# Minibinder variants against the helix-turn-helix of a bacterial DDE superfamily endonuclease

The binder covers a patch of the target where several loops lie beside a helical stretch bearing aromatic and basic side chains. The target is the helix-turn-helix of a DDE superfamily endonuclease from bacteria, and the sequence shown may be one domain of the protein.

Target sequence: MYSTTGLTRDQIVGLCAIIHHSRLPIRRPWPPKLGLFDSVRVAVIYLRRNRAQVELAEEFRVSQSTISRAITAVTPLLAAALSECVPTTDDLDARSTYIVDGTLIPCWSWRAREKELYSGKHRTTGMNLQIACTLSGRLAWVSDPVPGSRHDSYCLRESGILDDYDVTAWMGDKGYIGTGMLTPIRKPKHRDLLDWEKDFNHHHNKKRVIVEHAIANLKTWRILHTDYRRPIDTFATTISAVLGLQFYRQA

Starting design, an 89-residue minibinder: SKLERMSRQLKALFKLMKRLVDYLQDPPESATPADIAEAEDLLRQVGEIIQRLDAMIPAGAEDVDPAELDEIDRRIEELRRAVEELMAR

Predicted structure:
């Protein structure tokens, strides 16, 4: 259970209870052959491992179309039912500080059809997510996805988080210059960095390792790390479902 | 908790760091070479306290001697006053 889903059995049972009690409109029922529990397991295994649907069909002893129906039915339910687990901009502690970074959730298979998703920085197509973690490395907030063509500073401003907080103690990489956060000092064109500039960049880079680990942990949900191959109009909902699962698991 | 206290201390230190970096990148016209050197020294002191706090977090914040955290509060206040004095020149 845990090795395939990243969740305990009790957590999967909890997801089923949350879906059942949520009274969400069920636009597509999950397959009767699987029932709710196994349909949730199928969807979570898919999101966690990005396994081929034919392999899931063999494991659960159902057709591949039954697996596809389970993923289609359950992924939106997880996104909606777990939305209360996902912090909004209002949920951060104004007395705290955070380390911010952006990450791209790739969808390279859509590059020819979705040009606005292309990220020059990452040299692939995807959706930009802005991530904030605490100084202890706990994931604290994730933005709504934005097309991958947008720079990190634009995506952070678009999230509204800069309007809600004093960010002068927050930390970001050079892509956040101009946001008011702590950012590294770029080497000037005509000189080397001064000793104080090197010392500052050293402390700053040491702290940024913390957010890199938080992103790496989030991307152990393999659907966020590997190419997205399901219909592109389901991509944002899939990201939202994984974010819901991550904060649910973290709680 | 002590972890929350240390997080607030780190926030205060990062605010001082930001002010000193901004000052050093665009000093006022009135800034003397002695003022620049003072800003650089204050920045070094801020960095040292950050390293000290960073070393305490892996050891388990609840095991940290409160007297060390009290000393760090005093040093932060001293640094805050020195930075304010520098900025007022």
């Amino acid at each position: 259970m845990y090795s395939t889903t990243g969740l305990t059995r009790d957590q999967i049972v909890g997801l089923c209870a949350i879906i059942h009690h949520s009274r969400l409109p069920i636009r597509r029922p999950w397959p009767p052959k699987l029932g709710l529990f196994d349909s949730v397991r199928v969807a979570v295994i898919y999101l966690r491992r990005n396994r081929a649907q034919v392999e899931l069909a063999e494991e659960f002893r159902v057709s591949q179309s039954t697996i596809s129906r389970a993923i289609t039915a359950v992924t939106p339910l997880l996104a909606a039912a777990l939305s209360e687990c996902v912090p909004t901009t209002d949920d951060l502690d104004a007395r705290s500080t955070y380390i911010v970074d952006g990450t791209l959730i790739p969808c390279w298979s859509w590059r020819a059809r979705e040009k606005e998703l292309y990220s020059g920085k990452h040299r692939t197509t995807g959706m930009n997510l802005q991530i904030a973690c605490t100084l202890s490395g706990r994931l604290a907030w994730v933005s709504d996805p934005v097309p991958g063509s947008r720079h990190d500073s634009y995506c952070l401003r678009e999230s509204g988080i800069l309007d809600d907080y004093d960010v002068t103690a927050w930390m970001g990489d050079k892509g956040y210059i101009g946001t008011g956060m702590l950012t590294p000092i770029r080497k000037p064109k005509h000189r080397d960095l001064l000793d104080w500039e090197k010392d500052f960049n050293h402390h700053h880079n040491k702290k940024r390792v913390i957010v890199e680990h938080a992103i790496a942990n989030l991307k152990t949900w393999r659907i966020l790390h590997t190419d997205y191959r399901r219909p592109i109009d389901t991509f944002a909902t899939t990201i939202s479902a994984v974010l819901g699962l991550q904060f649910y698991r973290q709680a | 908790s002590k972890l929350e206290r240390m997080s607030r201390q780190l926030k205060a230190l990062f605010k001082l760091m930001k002010r000193l970096v901004d000052y050093l990148q665009d000093p006022p016209e009135s800034a003397t070479p002695a003022d620049i050197a003072e800003a650089e020294d204050l920045l070094r002191q801020v960095g040292e306290i950050i390293q000290r706090l960073d070393a305490m977090i892996p050891a388990g914040a609840e095991d940290v001697d409160p007297a060390e955290l009290d000393e760090i509060d005093r040093r932060i206040e001293e640094l805050r006053r020195a930075v304010e004095e520098l900025m007022a020149r």

Every structure here is predicted, and every statement about binding is computed from those models rather than measured. Each design is made from the best one so far, called the parent, and compared with it.

## L43W

This design scores about level with the starting design, which remains the parent. Leu43, on binder helix 2, rests against target Trp196, and tryptophan extends that contact to target Asp199 and Phe200. Smaller contacts are traded elsewhere, and the added bulk brings no net benefit.

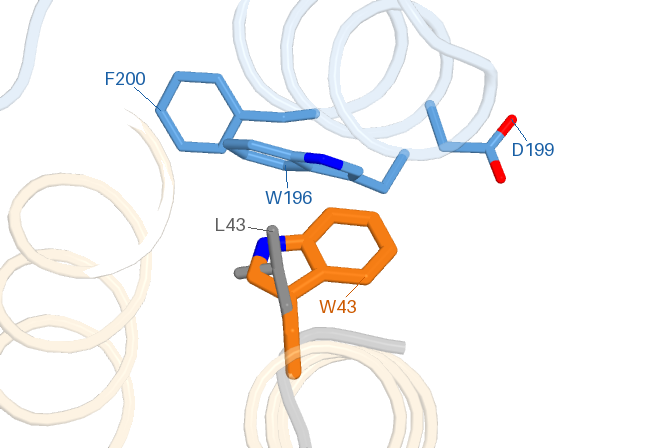
L43W beside target Trp196, Asp199 and Phe200, with the old side chain gray, the new one orange and target residues blue. Throughout, dashed lines are the polar contacts of just the one model drawn; a bond that most other predictions lack is treated as absent in the text.

## K11D

K11D is predicted to stabilize the complex greatly, and this design becomes the parent. On binder helix 1, Lys11 lies along target Arg95, Ser96 and Thr97, hydrogen bonding to the backbone of Ala94 and Ser96. Aspartate instead bonds to Ser96 and Thr97. Binder Lys15 also exchanges a salt bridge with target Asp166 for a bond to the Arg95 backbone. A long, positive side chain at position 11 probably fits poorly against this arginine-bearing loop.

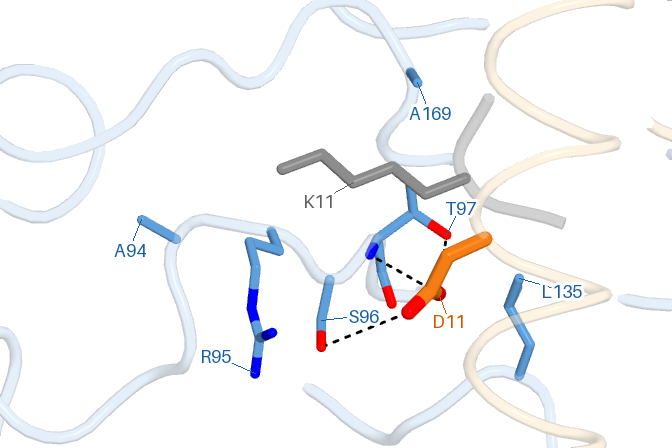
K11D with target Ala94, Arg95, Ser96 and Thr97.

## E40K + D54Q

The pair scores far below the parent and is dropped. On binder helix 2, Glu40 contacts target Trp196 and Asp54 forms a salt bridge with target Lys207. The variant has no reliable placement on the target. Losing negative charge near a basic surface may matter, but the two effects cannot be separated.

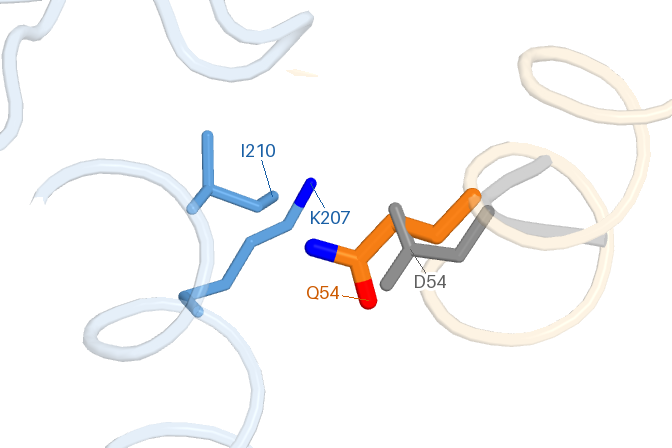
D54Q laid onto the parent's pose, with target Lys207 and Ile210.

## L24E + Q25I

This design is expected to be a much weaker binder, so the parent stays. Leu24 and Gln25 of binder helix 1 both lean on target Trp196, and the variant cannot be positioned with confidence. A carboxylate replacing leucine against the ring is a plausible cost, though Q25I may contribute.

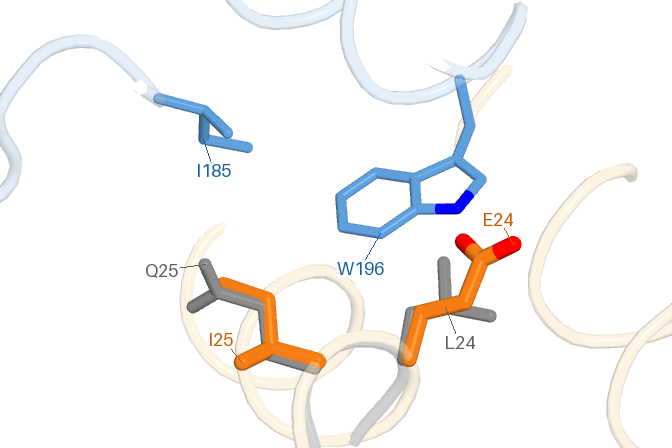
L24E + Q25I laid onto the parent's pose, with target Ile185 and Trp196.

## L10P + L43D

Together these mutations are predicted to impair binding severely, and neither is kept. In the parent, binder Leu10 meets target Leu135 and binder Leu43 meets target Trp196. The variant yields no dependable model of the complex. Proline could distort helix 1, and aspartate puts a charge into a hydrophobic contact, so either could be responsible.

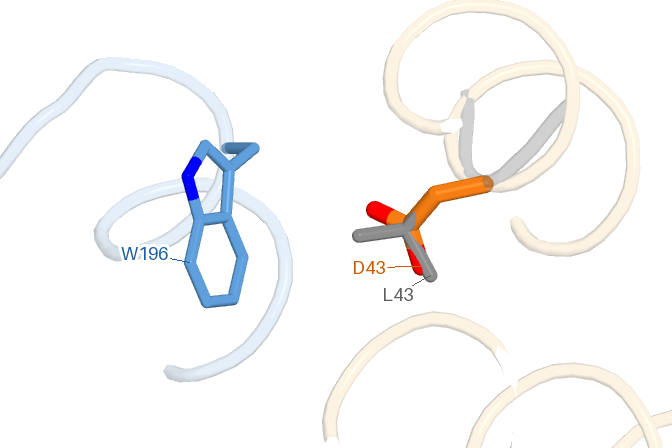
L43D laid onto the parent's pose, with target Trp196.

## L10M

L10M scores below the parent and is set aside. Methionine still touches target Leu135, but binder Asp11 loses its hydrogen bond to target Ser96, and binder Lys15 lets go of target Arg95 and Thr97. The cost may come from a subtly different fit against the neighboring loop.

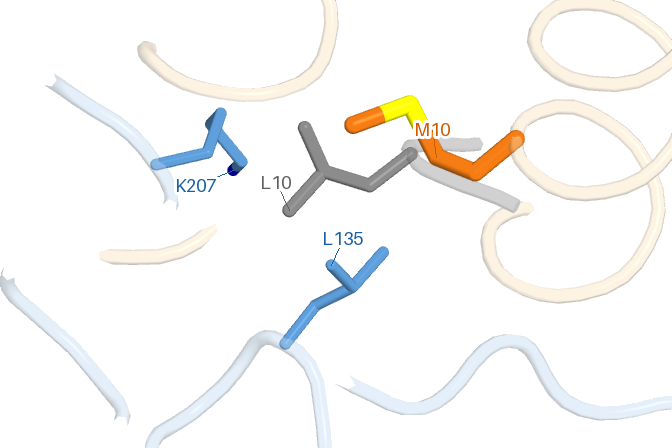
L10M with target Leu135 and Lys207.

## K18L + E40F

This combination is predicted to destabilize the complex strongly and is not carried forward. The binder adopts a different pose. Its residue 18, on helix 1, moves from target Thr168 and Leu182 to Phe200, His203 and Lys207, while its residue 40 moves from target Trp196 to Ser96 and Thr97. Two new hydrophobic side chains may encourage this alternative arrangement.

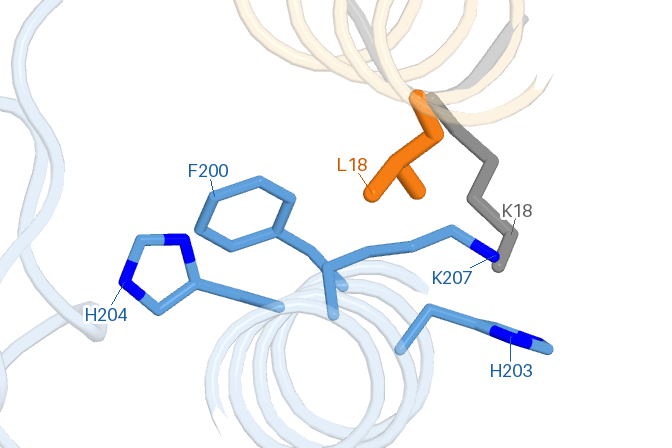
K18L with target Phe200, His203, His204 and Lys207, the parent laid onto the variant's pose.

## K18L

Alone, K18L also scores far below the parent, which is retained. Binder Lys18 lies against target Thr168 and Leu182, whereas leucine meets Thr168 and Ala169 in a shifted pose. Binder Asp11 loses its bond to target Ser96 as well. The loops facing position 18 appear to prefer a side chain with a polar tip.

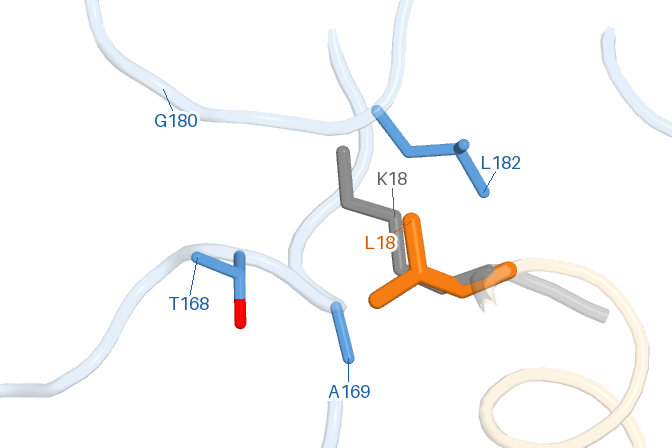
K18L with target Thr168, Ala169, Gly180 and Leu182.

## D11A

Predicted binding is essentially unchanged by D11A, and the parent keeps Asp11. Alanine sits against target Ser96 and Thr97 without aspartate's hydrogen bonds, and binder Lys15 loses its contacts with that loop. This suggests that K11D owes more to removing lysine than to adding those bonds.

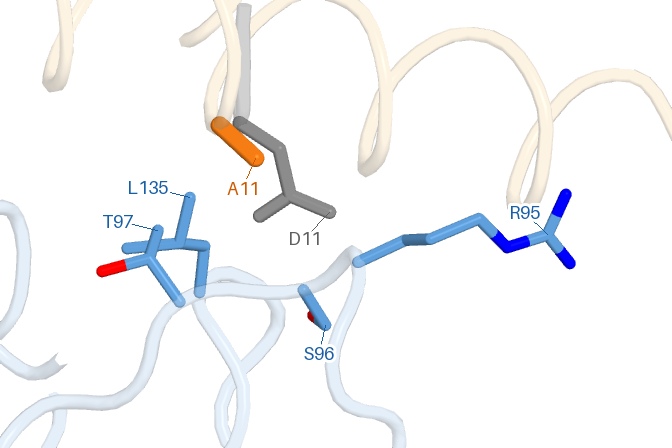
D11A with target Arg95, Ser96, Thr97 and Leu135.

## D54L + I57F

A much weaker binder is expected from these helix 2 mutations, and both are discarded. In the parent, Asp54 pairs with target Lys207 and Ile57 contacts target Ser136. The variant docks differently, with Leu54 only grazing target Trp196 and Phe57 grazing target Arg191. Neither mutation can be blamed individually.

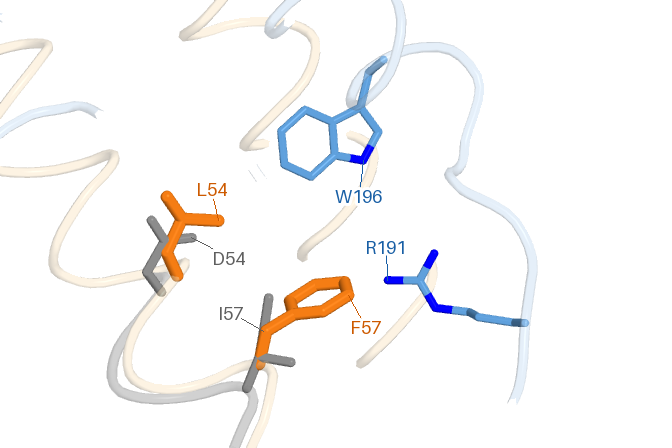
D54L + I57F with target Arg191 and Trp196, the parent laid onto the variant's pose.

## D11N

D11N is predicted to improve binding by a large margin and gives the new parent. Asparagine keeps the contact with target Ser96 and the bond to the Thr97 backbone, but not aspartate's other hydrogen bonds. Elsewhere, binder Phe14 reaches target Leu182, binder Gln51 bonds to target His203, and binder Asp54 settles against target Lys207. A compact, neutral amide may seat the binder better, although the local contacts do not explain the size of the gain.

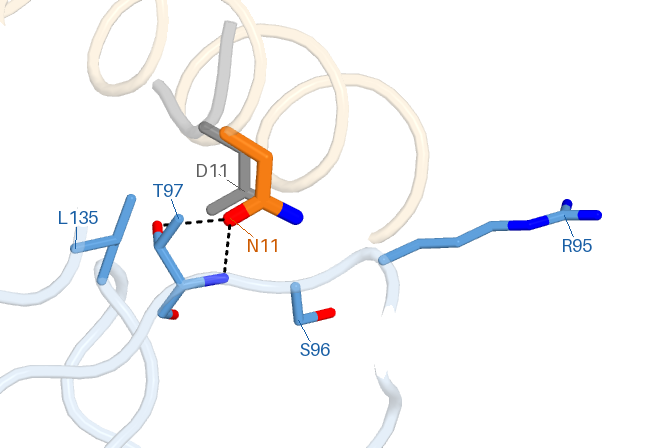
D11N with target Arg95, Ser96, Thr97 and Leu135.

## S7E + K18R

This design scores above the parent and replaces it. On binder helix 1, Ser7 scarcely reaches target Ser136, while the longer glutamate hydrogen bonds to both Thr134 and Ser136. Binder Lys18 bonds to the backbone of target Gly180 in this parent, and arginine keeps that bond and adds one to the Thr168 backbone. Both mutations add polar contacts, so either or both could account for the gain.

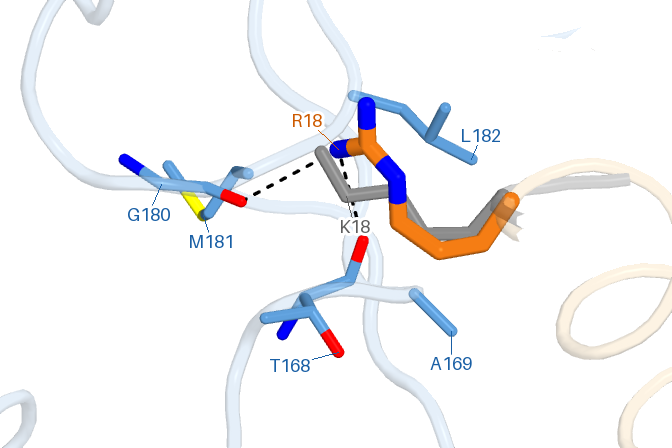
K18R with target Thr168, Ala169, Gly180 and Leu182.

## E7S + F14Q

The complex is predicted to be greatly destabilized by this pair, so the parent stands. Serine at binder position 7 gives up the bonds to target Thr134 and Ser136. Binder Phe14, on helix 1, nestles among target Thr97, Leu135, Met171 and Lys207, whereas glutamine touches only Ala169 and Met171, bonding to the Ala169 backbone. Losing the ring from a partly hydrophobic hollow is probably costly, but F14Q is not tested alone.

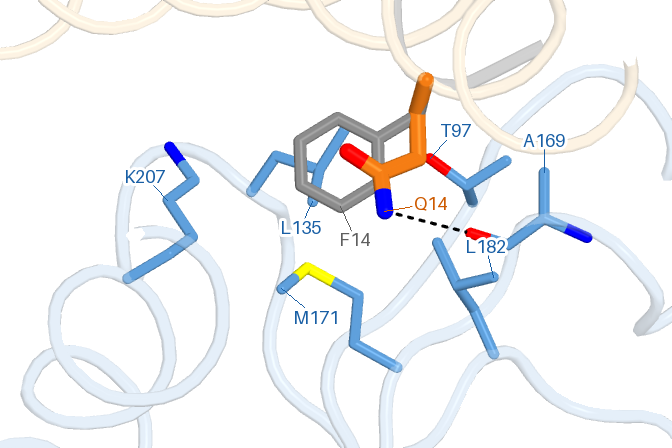
F14Q with target Thr97, Leu135, Ala169, Met171 and Lys207.

## L10E + D54Q

The design scores on a par with the parent and is not adopted. Binder Gln54 loses the salt bridge to target Lys207, but binder Glu10 forms one in place of leucine's contact with target Leu135. One mutation may compensate for the other, with the acidic partner of Lys207 moving from helix 2 to helix 1.

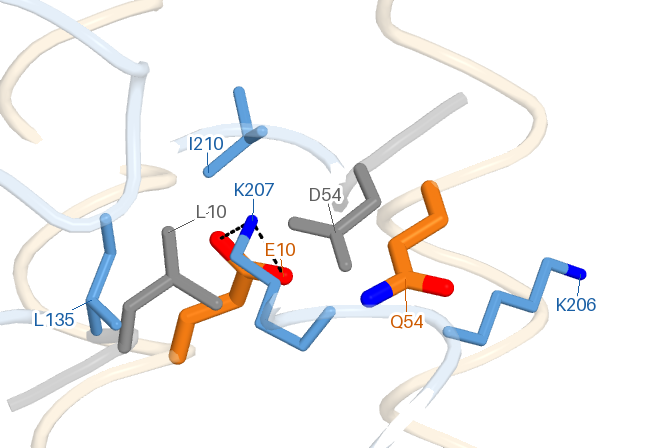
L10E + D54Q with target Leu135, Lys206, Lys207 and Ile210.

## E40R

E40R is predicted neither to improve nor to impair binding appreciably, and binder Glu40 stays. Both side chains lie against target Trp196, so this contact seems indifferent to the sign of the charge. Charge reversal here is therefore unlikely to explain the E40K + D54Q result by itself.

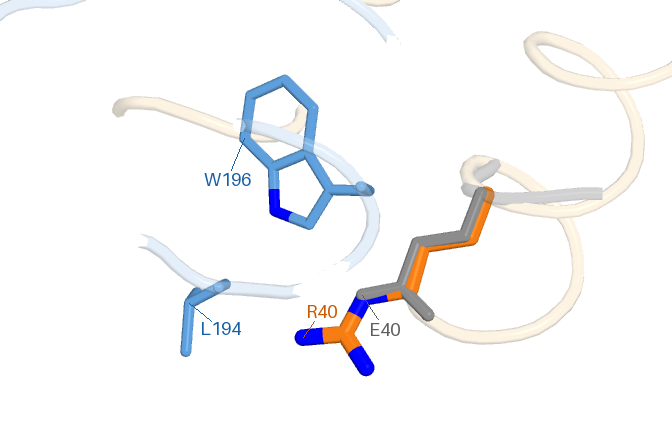
E40R with target Leu194 and Trp196.

## R18N + I57H

This variant is expected to bind about as well as the parent, which is kept. Like arginine, binder Asn18 bonds to the backbone of target Thr168 and Gly180, suggesting that hydrogen bonding matters more here than charge. Binder His57 preserves isoleucine's contact with target Ser136 and adds Leu135, while binder Glu7 loses its bond to target Thr134.

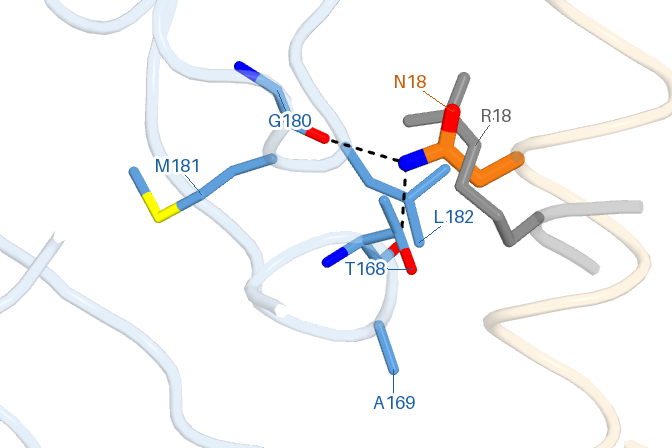
R18N with target Thr168, Ala169, Gly180 and Leu182.

## L3M

L3M scores much the same as the parent and is not taken up. Near the start of binder helix 1, leucine and methionine alike only brush target Ser136, so the position appears peripheral.

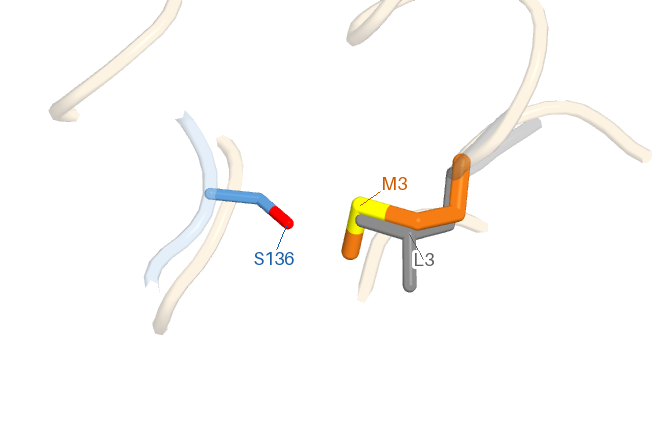
L3M with target Ser136.

## S7E + K11N + K18R

The best design overall carries these three mutations relative to the starting design and scores far above it, with a confidently predicted interface.

Final sequence: SKLERMERQLNALFKLMRRLVDYLQDPPESATPADIAEAEDLLRQVGEIIQRLDAMIPAGAEDVDPAELDEIDRRIEELRRAVEELMAR

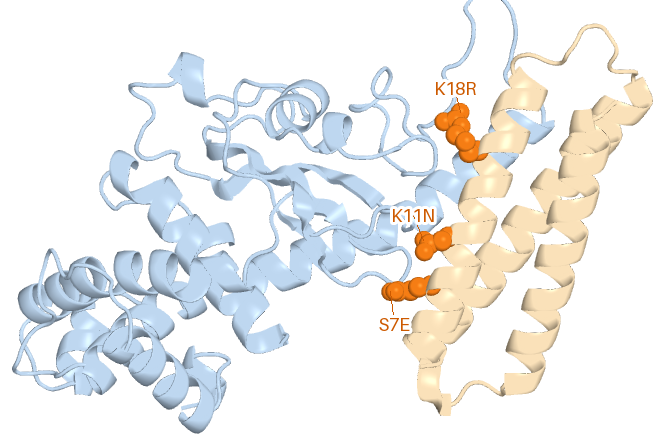
The whole final complex, with the target pale blue, the binder pale orange and the S7E + K11N + K18R side chains as orange spheres.

## What the target wants from a binder

Against the target's loops, the predictions favor polar side chains on binder helix 1. Position 11, facing target Ser96 and Thr97, does best with asparagine, less well with aspartate or alanine, and worst with lysine. Position 18 suits a hydrogen bond donor such as arginine or asparagine for the backbone of target Thr168 and Gly180. Glutamate at position 7 reaches target Thr134 and Ser136, though its benefit is not isolated.

The modelled hydrophobic contacts center on binder Leu10 and Phe14 at target Leu135, binder Met17 and Val21 at target Phe200, and binder Leu24 and Leu43 at target Trp196. An acidic partner for target Lys207 also appears favored, supplied by binder position 54 or alternatively 10.

The predictions disfavor lysine at binder position 11, leucine at 18 and methionine at 10. Evidence from paired mutations also cautions against proline in helix 1, acids at 24 or 43, loss of the ring at 14, and leucine at 54 combined with phenylalanine at 57.